# Fitting a helical minibinder to an amidase surface

A phenylalanine in a loop, near a pair of histidines, marks one end of the site studied here on N-acetylmuramoyl-L-alanine amidase from *Plectus sambesii*.

Target sequence, possibly a single domain of the enzyme: MILLINAAFLLTTHLVMTTALNIVDWRNQTTYWDARTGGIYALVLHHTVTPTAQGTLDVLNTRRLSIHYIADKNGTIYQTVDEANRAWHTGTGVWGNFVDMNDVSVGIEIVNSGDEPFPEVQEMAVAALSKAIVGRYGILPKNIVSHADFDPRNKEDVSGYF

Starting binder, 69 residues: MEDRDEEAEELLREFEEKMSERGGRFGGFLEFLFRILVLFRRDNPDFIDADFLEERMREYEERIREAEE

The two are predicted to dock like this:
């Protein structure tokens, strides 16, 4: 009985991790994107210091920026730009042979006020979303990066100010 | 849990300890990113190996030092 319970917990946890992605469509609220000219080779993770997904979207729109996904603290994922399109989230950074990281990446903005831990439910949601994107495009581990990894003029993502 | 990767868990504990001493908000985010990579390895150890995790941990430590200067 104990072994069966442990096996069921492990299977349930793995299955939930692979199938528990809740995506809300916010693509009609984003205008600062355009067509890609290249393929998708990278995943970029960002942190915007705001308390909510709506606050993050508002900051991006005010700054004439965009991103593909916003991951809220409660584990909800908001899709703001279609993956087939180029979102404007990386500035002028270079990574490896990639000179326009916007054109070759999918971006995820991770919501946190900057003075609190990142909740486990958010961590699980970001991991599930990231795994789906990595699998979809065959993204190599070296190309799973943060914004600060490839923009030498961005010593901190905006996340460092709370 | 029986499939836990003790090498990756040890690297994670090492990084968490270092970030508790110096981390700040930026360190908190880098720790979150490292946890995501550990979760990738738990699901597929051949995709992210331990040498890759250790190298990424060292890069994050360097980013913390640069931010303090």
């Amino acid at each position: 009985m104990i072994l069966l319970i442990n096996a069921a917990f492990l299977l349930t946890t793995h299955l939930v991790m692979t199938t528990a992605l809740n995506i809300v469509d916010w693509r009609n609220q984003t205008t600062y994107w355009d067509a890609r000219t290249g393929g998708i080779y990278a995943l970029v993770l960002h942190h915007t210091v705001t308390p909510t997904a709506q606050g993050t979207l508002d900051v991006l729109n005010t700054r004439r920026l965009s991103i593909h996904y916003i991951a809220d603290k409660n584990g909800t994922i908001y899709q703001t730009v279609d993956e087939a399109n180029r979102a404007w989230h990386t500035g002028t950074g270079v990574w490896g042979n990639f000179v326009d990281m916007n054109d070759v990446s999918v971006g995820i903005e991770i919501v946190n006020s900057g003075d609190e831990p990142f909740p486990e439910v958010q961590e699980m949601a970001v991991a599930a979303l990231s795994k789906a994107i990595v699998g979809r495009y065959g993204i190599l581990p070296k190309n799973i990066v943060s914004h600060a990894d490839f923009d030498p003029r961005n010593k901190e993502d905006v996340s460092g100010y709370f | 849990m029986e499939d836990r990767d003790e090498e990756a868990e040890e690297l994670l504990r090492e990084f968490e300890e270092k970030m508790s001493e110096r981390g700040g908000r930026f360190g908190g985010f880098l720790e979150f990113l490292f946890r995501i990579l550990v979760l990738f390895r738990r699901d597929n150890p051949d995709f992210i190996d331990a040498d890759f995790l250790e190298e990424r941990m060292r890069e994050y430590e360097e980013r913390i030092r640069e931010a303090e200067e």

All structures and all shifts in binding described here were computed, and none was checked by experiment. The binder laid its second helix across the site, with the following loop and third helix alongside. Each round introduced mutations into the best binder so far, called the incumbent.

## Round 1: R25A, F32M and F47Y

In the binder's second helix, Arg25 touched target Gly114 and Tyr161, while Phe32 lay against target Ile110, Phe118, Glu123 and Val126. Binder Phe47, in the loop, covered target Val134, Pro141 and Ile144.

The triple mutant was a better predicted binder and became the incumbent. Tyr47 kept the ring's contacts and added a hydrogen bond to the backbone of target Ile139. Ala25 hydrogen-bonded to target Gly114 through its own backbone, and Met32 retained its predecessor's partners except Val126. The tyrosine hydroxyl offered a plausible explanation, although no mutation was tested alone.

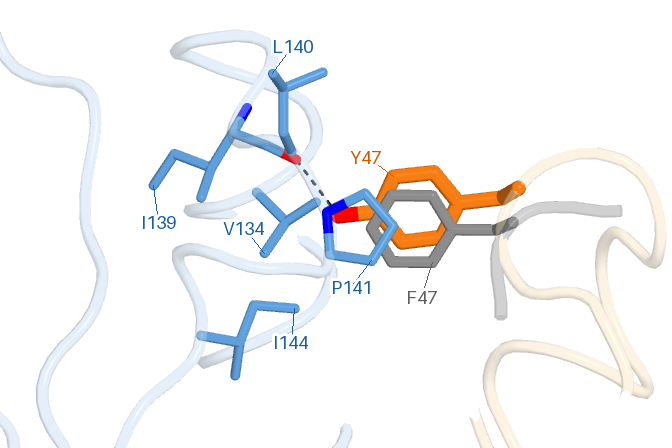
F47Y near target Val134, Ile139, Pro141 and Ile144, with the old side chain in gray, the new one in orange and target residues in blue. These views use one predicted model apiece and draw its polar contacts as dashes; the text goes by what most predictions agree on, which may be fewer bonds.

## Round 2: L33V and F40M

Both positions lay in the binder's second helix. Leu33 touched target Leu45, and Phe40 rested on target Ser130, Lys131 and Ile144.

Predicted binding was essentially unchanged, so the incumbent stayed. Val33 still reached Leu45, and Met40 exchanged Lys131 for target Val134. Somewhat smaller hydrophobic side chains apparently served both positions adequately.

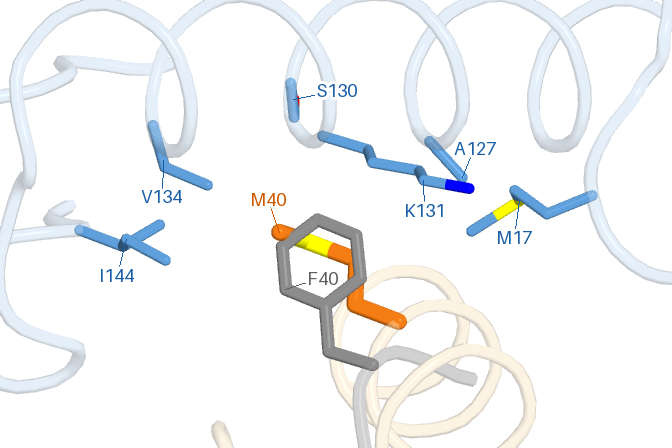
F40M beside target Ser130, Lys131, Val134 and Ile144.

## Round 3: D5M, I36F and I48M

Binder Asp5, in the first helix, had no lasting target contact. Ile36 in the second helix touched target Val126 and Ala127, and Ile48 in the loop touched target Pro141.

This variant was predicted to bind worse and was dropped. Met5 remained unengaged and Met48 kept Pro141, but Phe36 left Val126 and reached target Ser130 and Ile144. The ring may have fitted less well than the compact isoleucine, though the other mutations could have contributed.

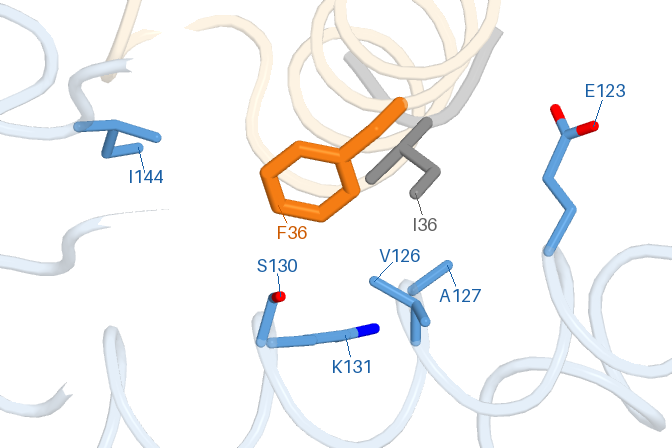
I36F among target Val126, Ala127, Ser130 and Ile144.

## Round 4: F29W and R56D

Binder Phe29, early in the second helix, nestled among target Leu45, His46, His47, Ile110, Phe118 and Ser146. Arg56, in the third helix, hydrogen-bonded to the backbone of target Ile144.

The predicted effect was strongly negative, and the pair was discarded. No reliable binding arrangement emerged. Tryptophan may have crowded a well-filled site, and aspartate could not have donated a hydrogen bond as arginine did.

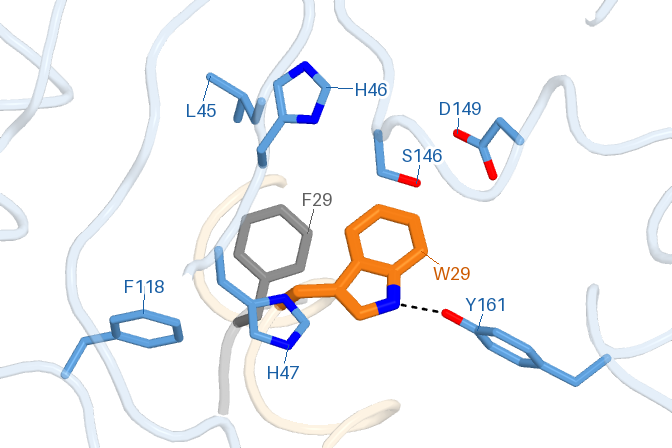
F29W near target Leu45, His46, His47, Phe118 and Ser146.

## Round 5: L33R and R63A

Binder Leu33 made a hydrophobic contact with target Leu45. Arg63, in the third helix, only grazed target Ala148 and Asp149.

The result was a poorer predicted binder, leaving the incumbent in place. Arg33 abandoned Leu45 for a hydrogen bond to target Ser146 and a salt bridge to Asp149. Ala63 made no lasting contact, and binder Arg56 lost its backbone hydrogen bond. The new polar interactions apparently failed to repay these losses.

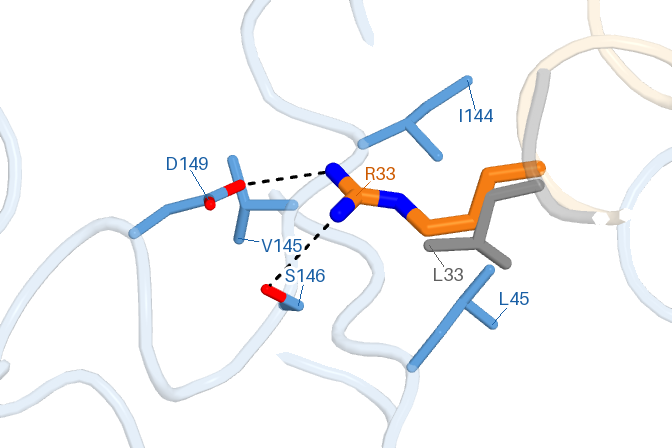
L33R with target Leu45, Ser146 and Asp149.

## Round 6: R35Y and R56Q

Binder Arg35, in the second helix, formed a salt bridge with target Glu123, while Arg56 engaged the backbone of target Ile144.

The mutant was predicted to bind worse and was set aside. Tyr35 touched Glu123 but had no charge to pair with it, and Gln56 no longer held the target. Glutamine can donate hydrogen bonds, so its shorter reach may have been the obstacle. Either loss could have explained the decline.

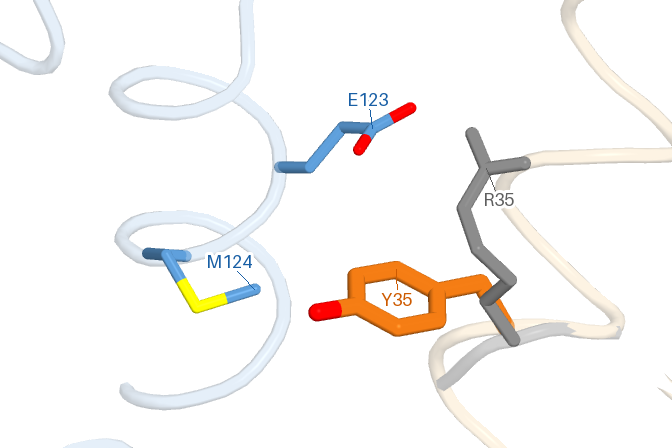
R35Y beside target Glu123 and Met124.

## Round 7: G24R and Y60R

Binder Gly24, just before the second helix, brushed target Gly114. Tyr60, in the third helix, lightly touched target Asp149.

The variant was a far poorer predicted binder, could not be placed on the target with confidence, and was rejected. Such faint original contacts did not explain the result. Glycine permits backbone angles that other residues resist, so its replacement may have disturbed the binder's loop.

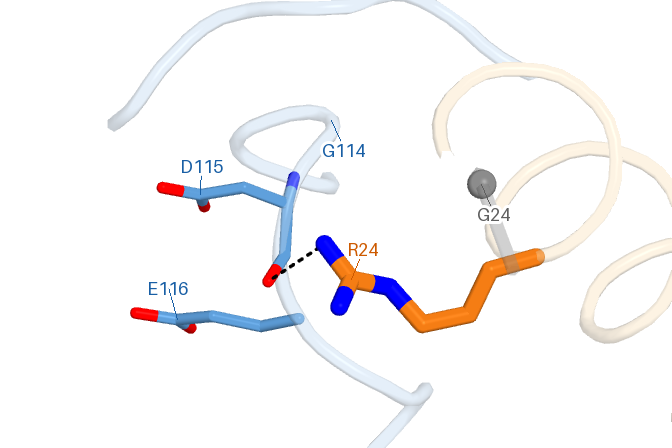
G24R near target Gly114, Asp115 and Glu116.

## Round 8: G28V and Y47W

Binder Gly28, in the second helix, lay at the edge of target Phe118. Binder Tyr47 covered target Val134, Pro141 and Ile144 and hydrogen-bonded to the Ile139 backbone.

The predicted effect was negative, and the incumbent remained. Val28 gained packing against target Pro117 and Phe118. Trp47 preserved the hydrophobic contacts but lost the hydrogen bond. That loss fitted a role for the tyrosine hydroxyl, although valine's low helix propensity could also have mattered.

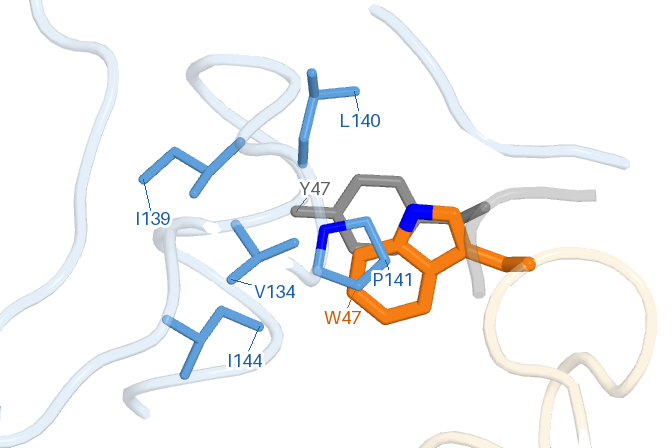
Y47W beside target Val134, Ile139, Pro141 and Ile144.

## Round 9: F40W, R56Y and R63H

Binder Phe40 lay on target Ser130, Lys131 and Ile144. In the third helix, Arg56 bonded to the Ile144 backbone and Arg63 skimmed target Ala148 and Asp149.

This combination was predicted to bind much worse and was abandoned. With no dependable model of the complex, the cause remained uncertain. Tryptophan may have overfilled the space at 40, or tyrosine may have failed to replace the hydrogen bond at 56.

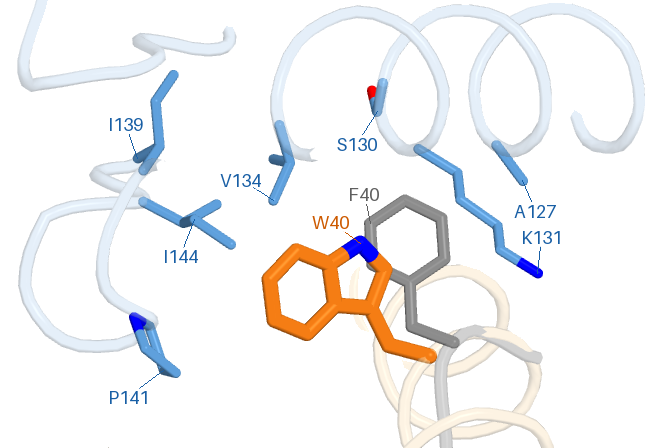
F40W among target Ser130, Lys131, Val134 and Ile144.

## Round 10: E6L, F26H and R56L

Binder Glu6, in the first helix, had no stable target partner. Phe26, near the start of the second helix, leaned on target His47, and Arg56 bonded to the target's Ile144 backbone.

A much poorer predicted binder resulted, and it was not kept. The binder shifted on the target. His26 left His47 and only brushed target Asp149, while neither new leucine made steady contact. Losing attachments on two helices at once probably loosened the fit.

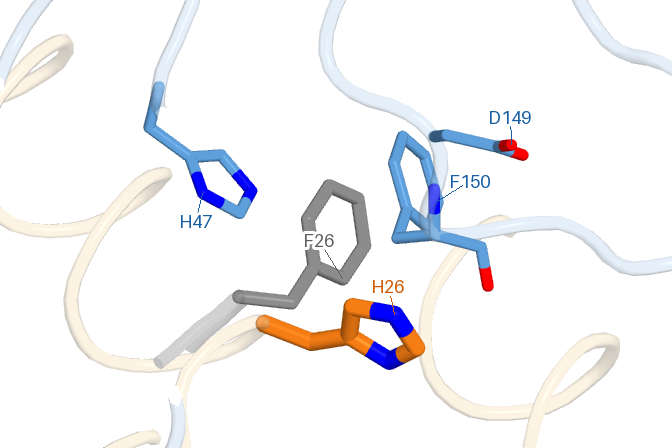
F26H near target His47, Asp149 and Phe150.

## Round 11: L39I and R63E

Binder Leu39, in the second helix, rested on target Met124. Binder Arg63 was marginally in contact with target Ala148 and Asp149.

The predicted effect was neutral, and the incumbent was retained. Ile39 only skimmed target Glu123 and Ala127, and Glu63 put a negative charge near Asp149. Tolerance of both changes suggested that these positions were contributing little, perhaps because water screened the repulsion.

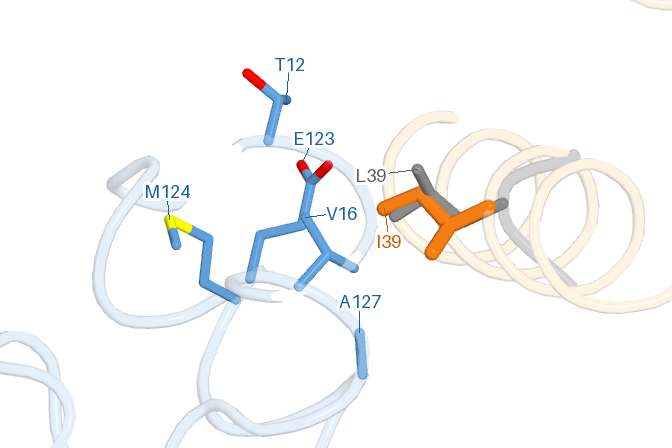
L39I beside target Glu123, Met124 and Ala127.

## Round 12: L33A, I48T and R56Y

Binder Leu33 and Ile48 supplied hydrophobic contacts to target Leu45 and Pro141, respectively. Arg56 supplied its hydrogen bond to the target's Ile144 backbone.

The mutant was predicted to bind far worse and was discarded, having yielded no trustworthy complex. Alanine and threonine both offered less hydrophobic surface. However, R56Y had also been present in round 9, so the loss of arginine was at least as plausible a cause.

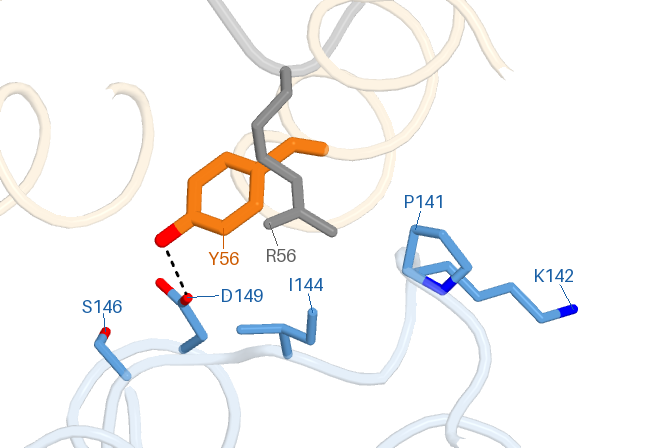
R56Y near target Pro141, Lys142, Ile144 and Ser146.

## Round 13: D3E and G28L

Binder Asp3, in the first helix, made no persistent target contact, and Gly28 just reached target Phe118.

Predicted binding stayed about level, and the incumbent stood. Glu3 remained unengaged, while Leu28 settled against target Glu116 and Phe118. There was evidently room for a sizeable side chain at 28, but the extra packing brought no clear benefit.

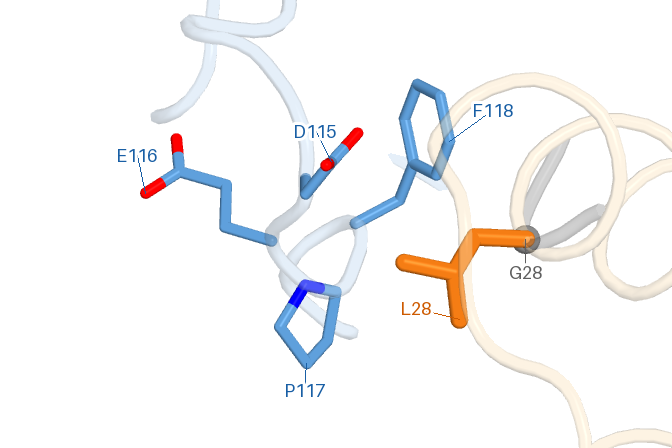
G28L beside target Glu116 and Phe118.

## Round 14: L37F, L39K and D43E

Along the binder's second helix, Leu37 touched target Ile144, Leu39 touched target Met124, and Asp43 formed a salt bridge with target Lys131.

The variant was neither a better nor a poorer predicted binder, and it was not adopted. Phe37 kept Ile144, and Glu43 kept the salt bridge. Lys39 paired with target Glu123 and touched Ala127, while binder Phe52 lost target Lys142. The added ion pair may have gained little because charged groups must shed water to meet.

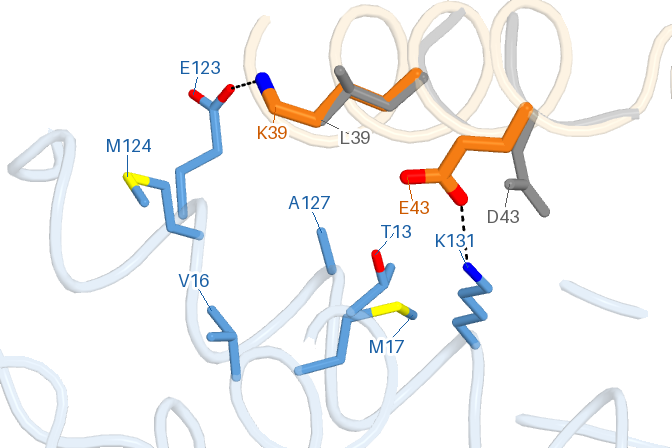
L39K and D43E with target Glu123, Met124, Ala127 and Lys131.

## Round 15: D5E, F26G and G28A

Binder Asp5 had no steady partner on the target. Phe26 lay against target His47, and Gly28 grazed target Phe118.

The predicted effect was negative, so these mutations were dropped. Glu5 stayed unengaged and Ala28 packed against Phe118, but Gly26 made no contact and binder Ala25 lost its packing on target Gly114. Since position 28 had tolerated leucine, removal of the ring at 26 seemed the likeliest cause.

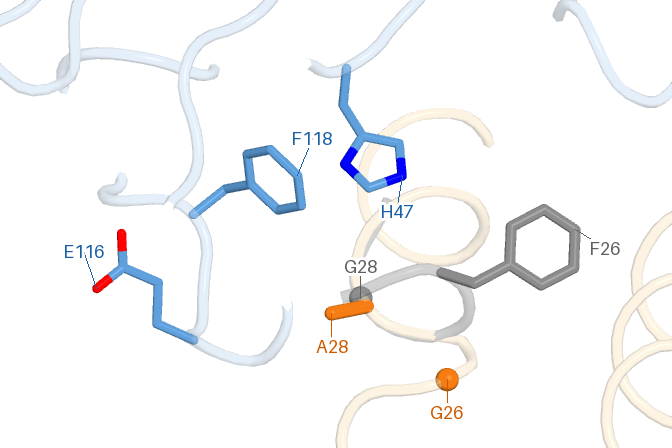
F26G and G28A near target His47, Glu116 and Phe118.

## Round 16: F26S, D43V and R56W

Binder Phe26 touched target His47, Asp43 paired with target Lys131, and Arg56 hydrogen-bonded to the target's Ile144 backbone.

Together the mutations gave a poorer predicted binder, and the incumbent held. Ser26 scarcely reached His47, Val43 touched Lys131 without a salt bridge, and Trp56 had no lasting contact. Each replacement gave up an interaction, so none could be singled out.

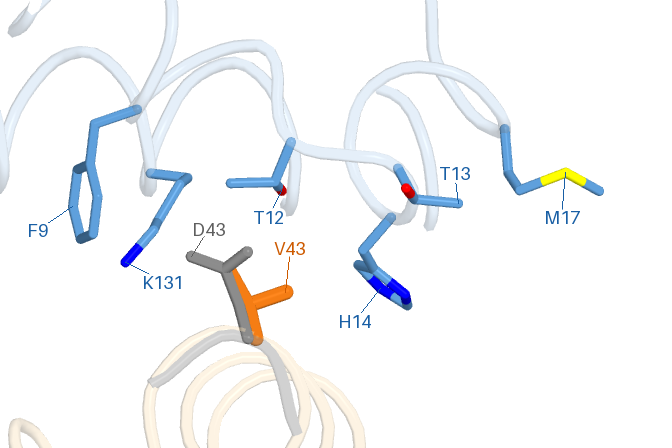
D43V near target Thr13, Met17 and Lys131.

## Round 17: F29E, R42Y and D43Y

Binder Phe29 occupied the site lined by target Leu45, His46, His47, Ile110, Phe118 and Ser146. Farther along the helix, Arg42 touched target Phe9, and Asp43 paired with target Lys131.

This variant was predicted to bind worse and was rejected. The binder moved, and Glu29 hydrogen-bonded to His47 but lost Leu45, Ile110 and Phe118. Tyr42 touched target Phe9 and Thr13, while Tyr43 left Lys131 for target Thr13, Val16 and Met17. These contacts near the target's N-terminus apparently did not compensate for the lost hydrophobic packing and salt bridge.

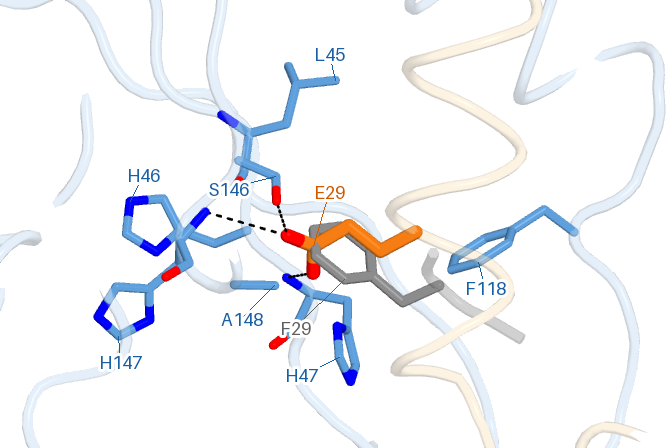
F29E among target Leu45, His46, His47, Phe118 and Ser146.

## Round 18: M32P and R56Y

Binder Met32, within the second helix, lay against target Ile110, Phe118 and Glu123. Binder Arg56 held the backbone of target Ile144.

The predicted effect was severely negative, and the pair was not kept. No convincing complex was obtained. Proline lacks a backbone amide hydrogen and may have distorted the main binding helix, but R56Y had accompanied equally large declines without it.

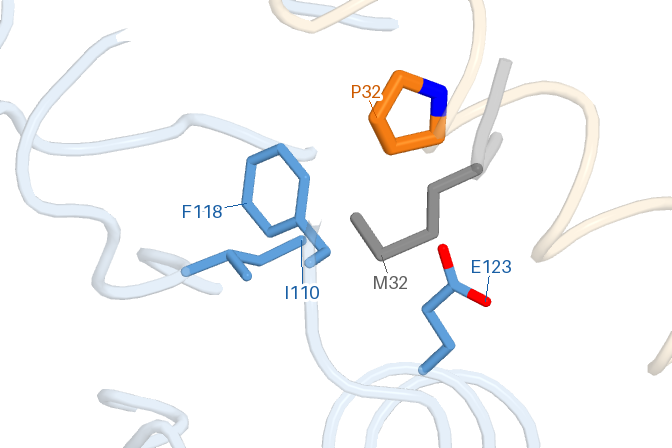
M32P beside target Ile110, Phe118 and Glu123.

## Round 19: L30Q and E62R

Neither binder Leu30, in the second helix, nor Glu62, in the third, had a lasting contact with the target.

The double mutant was predicted to bind better and became the incumbent. The new residues also stayed clear of the target, so direct contacts did not explain the gain. Elsewhere in the binder, Arg56 added a hydrogen bond to the backbone of target Lys142, Arg63 bonded to target Ser146, and Asp43 packed against target Lys131, although Leu37 lost target Ile144. The mutations may have subtly adjusted how the helices sat.

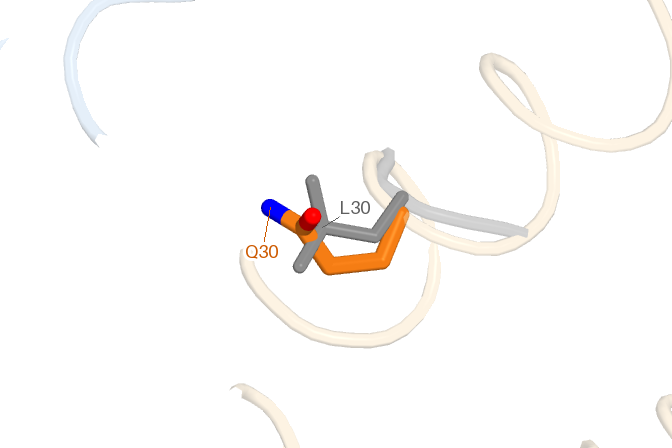
L30Q in the binder, with no target residue close enough to be drawn.

## What the target wants from a binder

The best design came from round 19 and carried R25A, L30Q, F32M, F47Y and E62R. It was a far better predicted binder than the starting design, with a confidently modelled interface.

Final binder: MEDRDEEAEELLREFEEKMSERGGAFGGFQEMLFRILVLFRRDNPDYIDADFLEERMREYERRIREAEE

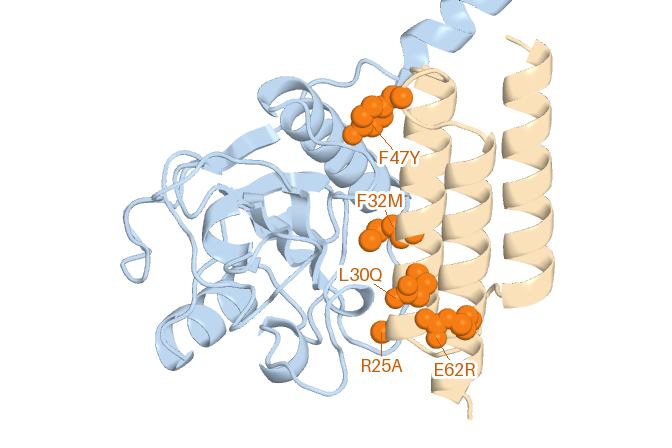
The whole final complex, with the target in pale blue, the binder in pale orange and side chains that differ from the start as orange spheres.

The predictions favored a hydrophobic face on the binder's second helix, though every inference rested on mutations made in groups. Phe29 filled the site around target Leu45, His46, His47 and Phe118, and variants replacing nearby binder Phe26 all fared worse. Met32 covered target Ile110 and Phe118, leucine or valine at 33 met target Leu45, and Ile36 fitted target Val126 and Ala127. Phenylalanine or methionine served at 40, near target Ile144. In the binder's loop, Ile48 met target Pro141, and Tyr47 combined hydrophobic packing with a hydrogen bond to the target's Ile139 backbone.

Among polar residues, the predictions favored binder Arg35 opposite target Glu123 and an acidic residue at 43 opposite target Lys131. Arg56, reaching the backbone of target Lys142 and Ile144, had the most consistent support, since every variant lacking it was predicted to bind worse. Binder positions 28, 37, 39 and 63 accepted some substitutions.

The predictions argued against larger rings at binder positions 29, 36, 40 and 47, charges at 29 or 33, proline within the binding helix, and the paired replacement of Gly24 and Tyr60. They favored close hydrophobic fit and hydrogen bonds to the target's backbone over simply adding contacts.